# Designing a minibinder for endonuclease YncB

The target is endonuclease YncB, a thermonuclease family protein from Gammaproteobacteria.

Target sequence: MSIYDGDTMTVFCDGREEKIRLYCIDAPEMGQQLWGRRSRDHLRRITPSQVEVRAIERDRYGRLVGEVLAGGRSLNLAMVAAGETAVYDRYCDERRYSVAERRARQLGQGVWGQPGLQQRPWEWR

Starting binder sequence: MEELIKKIKSRLKRYEPWVLNGDVTFEQVDNDLENLVIDNSPDPEGIKVEKKLFKEFKEYIKSQ

Structure prediction before any mutation:
């Protein structure tokens, strides 16, 4: 298992590697100063050695777009709740994610602690 | 397609010193470029362009 940023991981599943793009969320990229490293480190911290993946679709690169679960809890949602990723509205309309983001914003957590494009990585791209 | 190529080349130039000094890995650059292409290019040829430019970038770095 390898975690390179806050919204992507590579897992070993059924004898082969799968690259997972975490559904509904968008992390600061590694080129966005320290924000990308902070987000990556948080995902590494909360991710156990074994996870479940709820697959949604494959994207044009063949990445498995999905929700990653640890003990039945969504890691995607946990990243939003910690303020280490934003909800990506272009690809997400689920209320549980927008509620978690609103709370993280109100508490000034993670990327919400100061203004900047770390809050909207798709605009930085 | 010219705008996508320009974006990718600009992004790779930004990453170059960080890759050379070991702060960023090829995998992290690849992940950023994939998101950039998905967000900025609906054309399936954009993936081929990105893969070609990324391969050239890796060869350039290894030659340094």
């Amino acid at each position: 298992m390898s975690i390179y940023d806050g919204d992507t991981m590579t897992v070993f599943c059924d004898g082969r590697e799968e690259k997972i793009r975490l559904y509904c969320i968008d992390a600061p990229e590694m080129g966005q100063q320290l924000w990308g490293r902070r987000s990556r480190d948080h995902l590494r911290r909360i991710t156990p050695s074994q996870v479940e993946v709820r697959a949604i679709e494959r994207d044009r690169y063949g990445r498995l777009v999905g929700e990653v679960l640890a003990g039945g809890r969504s890691l995607n949602l946990a990243m939003v709740a910690a303020g280490e990723t934003a909800v990506y509205d272009r690809y997400c309309d689920e209320r549980r994610y927008s509620v978690a983001e609103r709370r993280a914003r109100q508490l000034g957590q993670g990327v919400w602690g100061q203004p900047g494009l770390q809050q909207r990585p798709w605009e930085w791209r | 397609m010219e705008e996508l190529i320009k974006k990718i080349k600009s992004r790779l130039k930004r990453y170059e010193p960080w890759v050379l000094n070991g702060d960023v890995t090829f995998e992290q650059v690849d992940n950023d470029l994939e998101n950039l292409v998905i967000d900025n290019s609906p054309d399936p040829e954009g993936i081929k362009v990105e893969k070609k430019l990324f391969k050239e970038f890796k060869e350039y770095i290894k030659s340094q």

All structures and binding outcomes here are computer predictions rather than measurements.

## The second helix and its surroundings

True or false: swapping the binder's E to D at position 34 and I to L at position 47 weakens predicted binding.

True, it weakens, and the starting design remains the parent sequence. Binder E34 forms salt bridges with target K19 and R63 and rests against Y61, while binder I47 lies against target R60 and Y61. Both swaps preserve chemical character but alter reach or shape. The variant cannot be placed reliably, so its contacts are unknown.

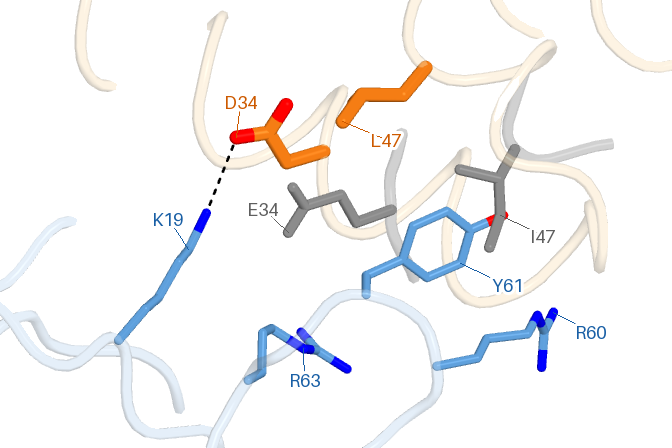
E to D at position 34 and I to L at position 47 near target K19, R60, Y61 and R63, with old side chains gray, new ones orange and target residues blue. Each close-up shows one of several predicted models, with close polar atoms joined by dashes; the discussion ignores those that don't recur across predictions.

Might a variant with R to M at position 11 and N to D at position 35 be expected to bind more poorly?

No, it should bind better, and it becomes the parent sequence. In the first helix, binder R11 touches target W124 and hydrogen-bonds to its backbone, whereas M11 leans on R125. Binder N35 hydrogen-bonds to target E29 and R63, whereas D35 forms salt bridges with R21 and R63. These may outweigh repulsion from nearby target D7, D26 and E29, though either swap could supply the gain.

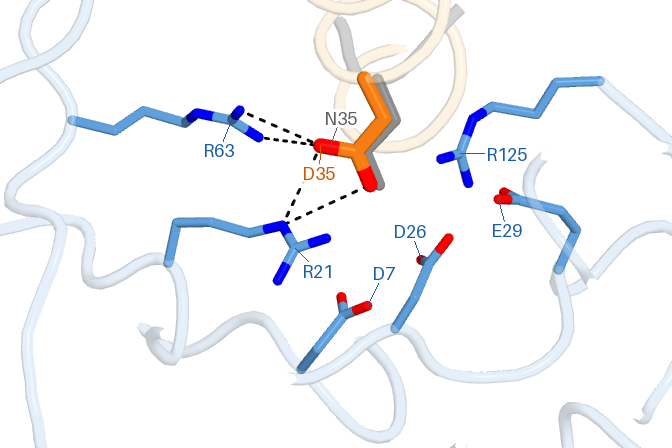
N to D at position 35, with target D7, R21, D26, E29, R63 and R125.

Do N to P at position 31 and P to E at position 42 make the binder stickier in the prediction?

No, much less sticky, so both are dropped. Binder N31 sits against target T8 and hydrogen-bonds to K19, while the binder's loop residue P42 only grazes target R60. No dependable binding arrangement emerges for the variant. Proline lacks a backbone amide hydrogen and may disrupt the second helix.

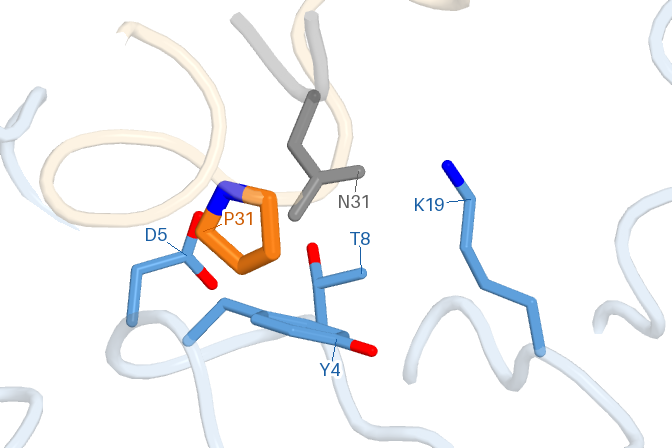
N to P at position 31, overlaid on the parent's pose, with target Y4, D5, T8 and K19.

True or false: Y to P at position 15 with E to Y at position 27 gives a weaker predicted binder.

True, far weaker, and the parent sequence stands. Binder Y15 lies along target M30 and G31, hydrogen-bonding to their backbone, and binder E27 touches target Y4. The variant's placement is uncertain, but proline cannot offer tyrosine's hydrogen bonds and may distort the first helix.

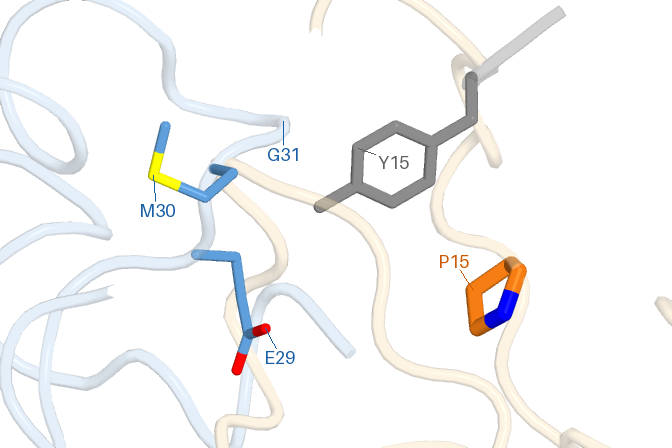
Y to P at position 15, overlaid on the parent's pose, with target E29, M30 and G31.

Might E to Q at position 34 with S to T at position 41 be expected to bind the target more poorly?

No, far better binding is expected, and both swaps enter the parent sequence. Binder Q34 stays against target Y61 and R63 but gives up glutamate's salt bridges to K19 and R63. In the binder's loop, T41 keeps serine's backbone hydrogen bond to target R60. These contacts do not explain the gain, though a neutral residue beside binder D35 might ease crowding of negative charge.

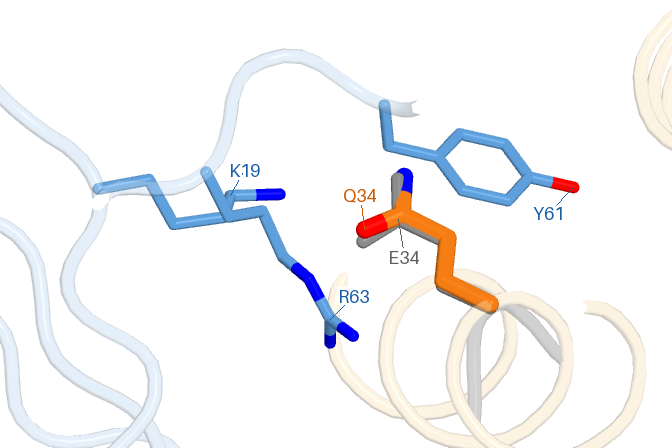
E to Q at position 34, with target K19, Y61 and R63.

## The middle of the interface

Is the binder modelled as stickier with N to S at position 31 and D to M at position 39?

No, far less sticky, and neither swap is kept. Binder S31 still touches target T8, hydrogen-bonding to D5 and T8 instead of K19. Binder D39 hydrogen-bonds to target Y88 and Y91 and forms a salt bridge with R125. Methionine still reaches Y88 and R125 but loses those polar links, a plausible source of the decline.

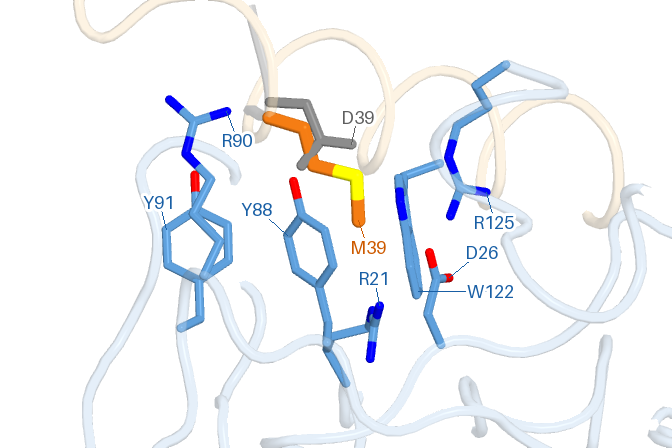
D to M at position 39, with target residues including Y88, R90, Y91 and R125.

True or false: D to Q at position 32, Q to E at position 34 and D to N at position 35 together weaken computed binding.

True, by a wide margin, so the parent sequence is unchanged. Binder Q32 replaces repulsion from target D5 and E29 with a hydrogen bond to D5, and binder E34 regains its salt bridges. Binder N35, however, has only hydrogen bonds to target R21 and R63 where aspartate has salt bridges. The negative charge seems better placed at 35 than at 34.

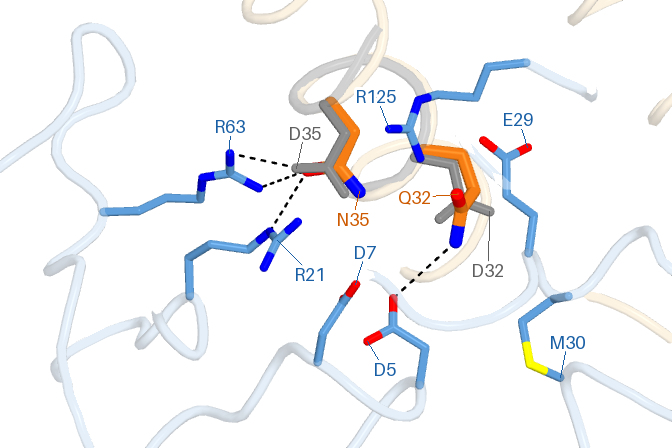
D to N at position 35 and D to Q at position 32, with target residues including D5, R21, E29 and R63.

Might W to L at position 18, V to L at position 24 and D to Q at position 32 be expected to impair binding?

No, binding should improve, and this becomes the parent sequence. At the binder's first helix, L18 touches target G31 as well as the Q33 that tryptophan touches. In the next loop, L24 settles against target M30, which valine only brushes. Binder Q32 again trades repulsion for a hydrogen bond to target D5, while binder Y15 shifts its hydrogen bonding to target E29. Closer packing and less repulsion may both help.

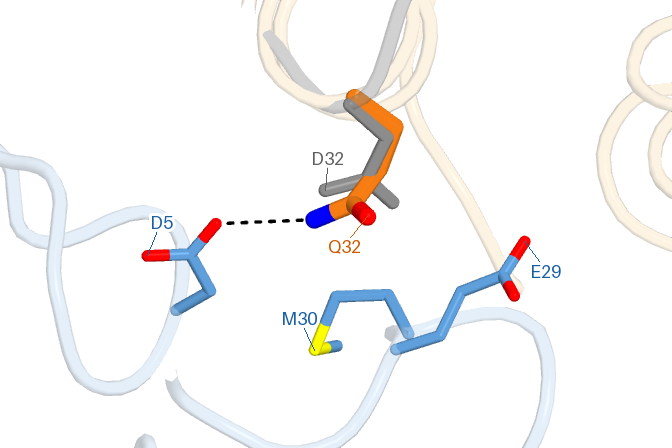
D to Q at position 32, with target D5, E29 and M30.

Do R to F at position 14 and D to S at position 39 make for a stickier predicted binder?

No, a much less sticky one, which is set aside. In the first helix, binder F14 touches target G31 and W124 but lacks arginine's salt bridge to E29. Binder S39 keeps a hydrogen bond to target Y88 but loses aspartate's links to Y91 and R125. Either lost charge pair could matter.

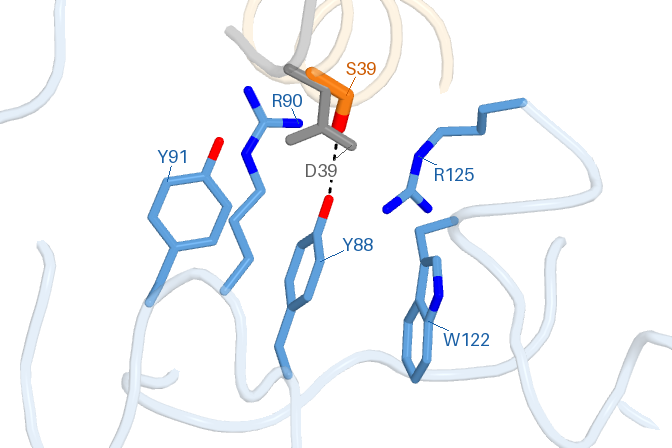
D to S at position 39, with target Y88, R90, Y91, W122 and R125.

True or false: Q to D at position 28 with I to P at position 47 lowers predicted affinity.

True, it falls, and the parent sequence stays. Binder Q28 rests on target Y4 and hydrogen-bonds to its backbone, whereas the shorter aspartate hardly reaches it. Binder P47 still meets target R60 and Y61, as isoleucine does, though proline may strain the third helix.

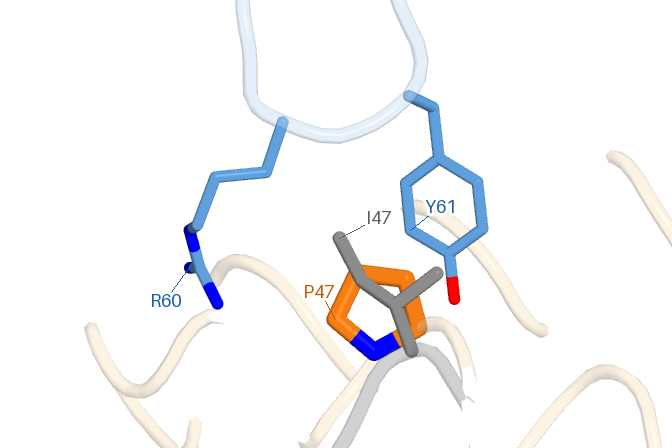
I to P at position 47, with target R60 and Y61.

## Around the target's E29 to Q33 stretch

Might Y to H at position 15, D to V at position 23 and Q to E at position 32 be expected to give poorer binding?

Yes, poorer binding is expected, and the swaps are discarded. Binder H15 preserves tyrosine's contacts with target E29 and G31. In the binder's loop, V23 loses aspartate's hydrogen bond to target Q33. Binder E32 gains a hydrogen bond to the backbone of target M30 but puts negative charge beside D5. The changes at 23 and 32 look the likelier causes.

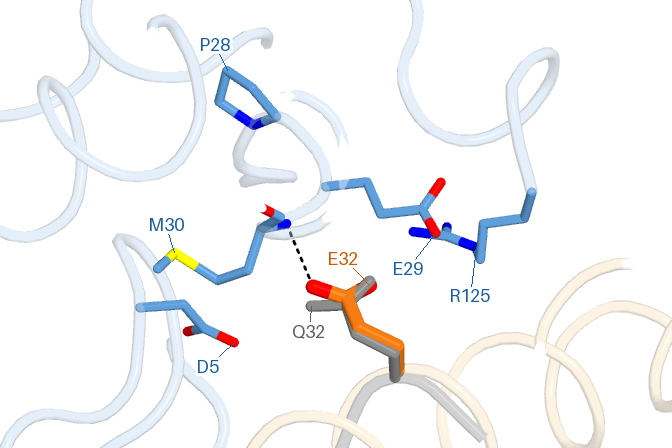
Q to E at position 32, with target D5, P28, E29, M30 and R125.

Do L to K at position 18, D to H at position 23 and L to E at position 36 make the modelled binder stickier?

No, far less sticky, and none is carried forward. Binder K18 keeps leucine's contact with target G31 but not Q33, and binder H23 loses Q33 without finding a lasting partner. Binder L36 lies against target R125, whereas glutamate scarcely touches it despite their opposite charges. The lost packing may account for the drop.

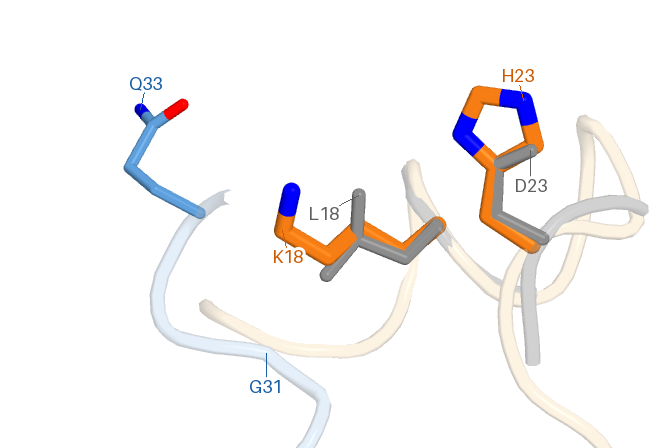
L to K at position 18 and D to H at position 23, with target G31 and Q33.

True or false: D to S at position 23 with E to L at position 50 makes a weaker binder in the model.

True, much weaker, so the parent sequence holds. Binder S23 has no stable target partner, where aspartate hydrogen-bonds to Q33. In the binder's third helix, E50 touches and hydrogen-bonds to target Y61, but leucine makes only glancing contact. Both outlying polar anchors may therefore be useful.

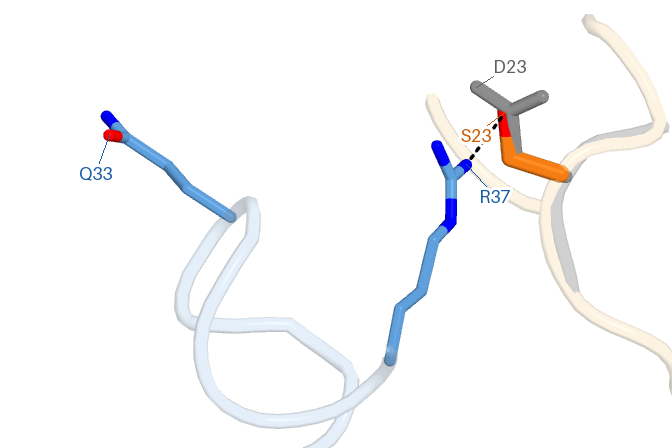
D to S at position 23, with target Q33 and R37.

Might M to S at position 11, Y to Q at position 15 and Q to N at position 34 be expected to bind more poorly?

Yes, binding should be poorer, and the variant is dropped. Binder position 11 makes little contact with either side chain. Binder Q15 loses tyrosine's hold on target E29 and G31, and binder N34 retains target Y61 but not R63. The smaller side chains seem to cover these surfaces less well.

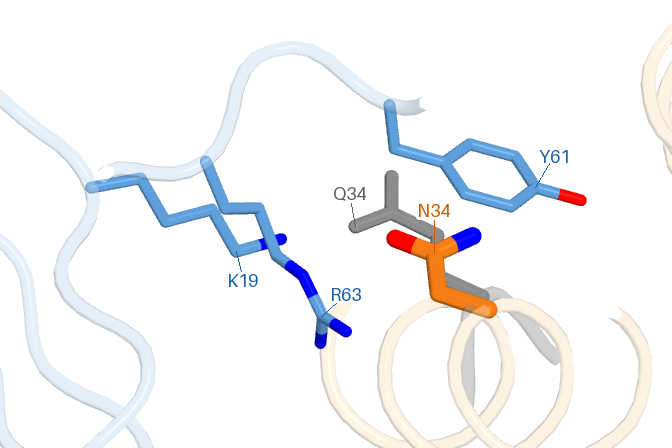
Q to N at position 34, with target K19, Y61 and R63.

## Contacts spread across the helices

Does Y to F at position 15, together with E to M at position 50, make the binder stickier by prediction?

No, much less sticky, and both are rejected. Binder F15 still lies against target E29 and G31, and binder M50 against target Y61. What goes is tyrosine's hydrogen bond to E29 and glutamate's to Y61, suggesting that packing alone is insufficient at one or both sites.

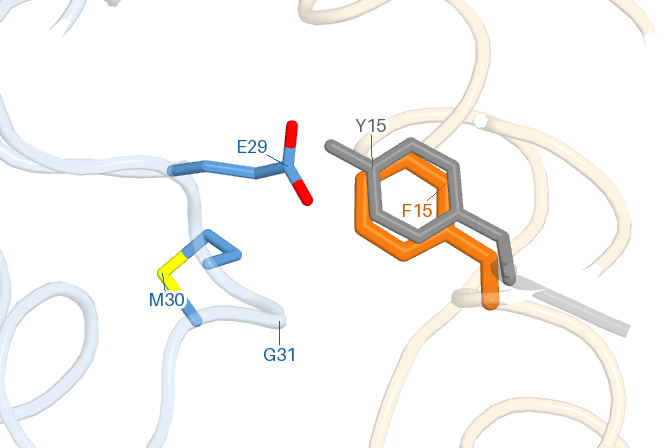
Y to F at position 15, with target E29, M30 and G31.

True or false: Q to E at position 28, D to G at position 39 and I to M at position 47 weaken predicted binding.

True, greatly, leaving the parent sequence in place. Binder E28 exchanges its hydrogen bond to the backbone of target Y4 for a salt bridge with R40, and binder M47 keeps target Y61 but loses R60. Binder G39 retains only its backbone hydrogen bond to target R90. Losing aspartate's links to Y88, Y91 and R125 is again a likely contributor.

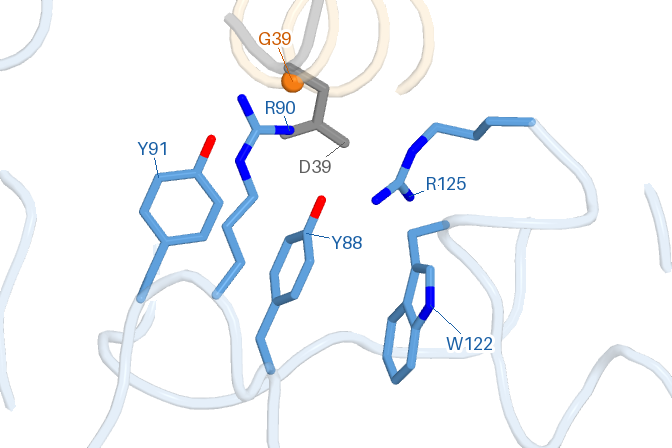
D to G at position 39, with target Y88, R90, Y91, W122 and R125.

Might K to M at position 7, D to S at position 35 and I to L at position 47 be expected to bind more poorly?

Yes, far poorer binding is expected, and the parent sequence is retained. Binder K7 hydrogen-bonds to the backbone of target R125, binder D35 pairs with target R21 and R63, and binder I47 meets target R60 and Y61. The variant has no trustworthy placement, but methionine cannot replace lysine's hydrogen bond, nor serine aspartate's salt bridges.

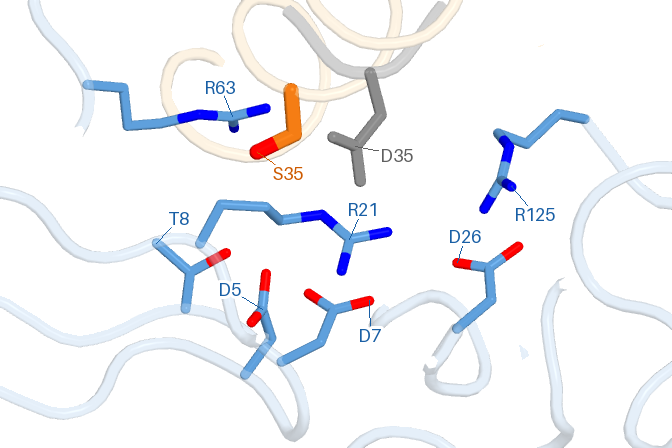
D to S at position 35, with target residues including D7, R21, D26, R63 and R125.

## The whole interface

The best design comes from the eighth trial and carries M11, L18, L24, Q32, Q34, D35 and T41. Its interface is modelled with confidence, and it is predicted to bind far better than the starting design.

Final binder sequence: MEELIKKIKSMLKRYEPLVLNGDLTFEQVDNQLQDLVIDNTPDPEGIKVEKKLFKEFKEYIKSQ

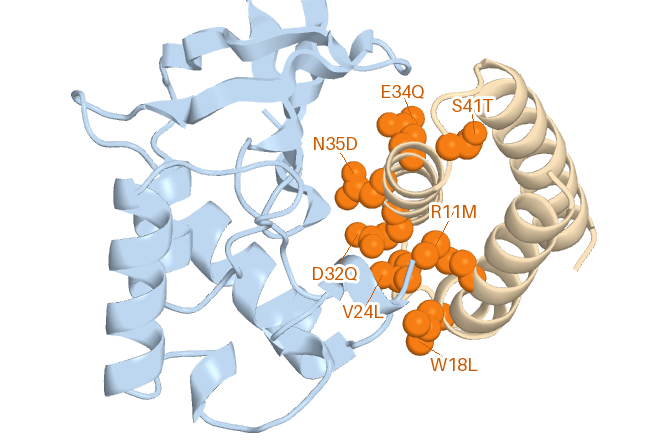
The final complex, with the target pale blue, the binder pale orange and side chains that differ from the start as orange spheres.

Because every trial combines swaps, individual preferences are inferences. The predictions favor a second helix with carefully placed charge: aspartate at binder position 35 for target R21 and R63, and at 39 for target Y88, Y91 and R125. They favor neutral glutamine at 32 beside acidic target D5, at 34 against Y61 and R63, and at 28 against Y4.

Around that core, the favored binder offers R14 and hydrogen-bonding Y15 to target E29, and leucines at 18, 24 and 36 to the target's M30 to Q33 stretch and R125. Binder I38, T41 and I47 meet target R60 and Y61, while binder D23 and E50 supply hydrogen bonds to target Q33 and Y61.

The predictions disfavor proline in the helices, acidic residues at 32 or 34, loss of aspartate at 35 or 39, and replacement of the polar anchors at 15, 23 and 50 with side chains that cannot keep their hydrogen bonds.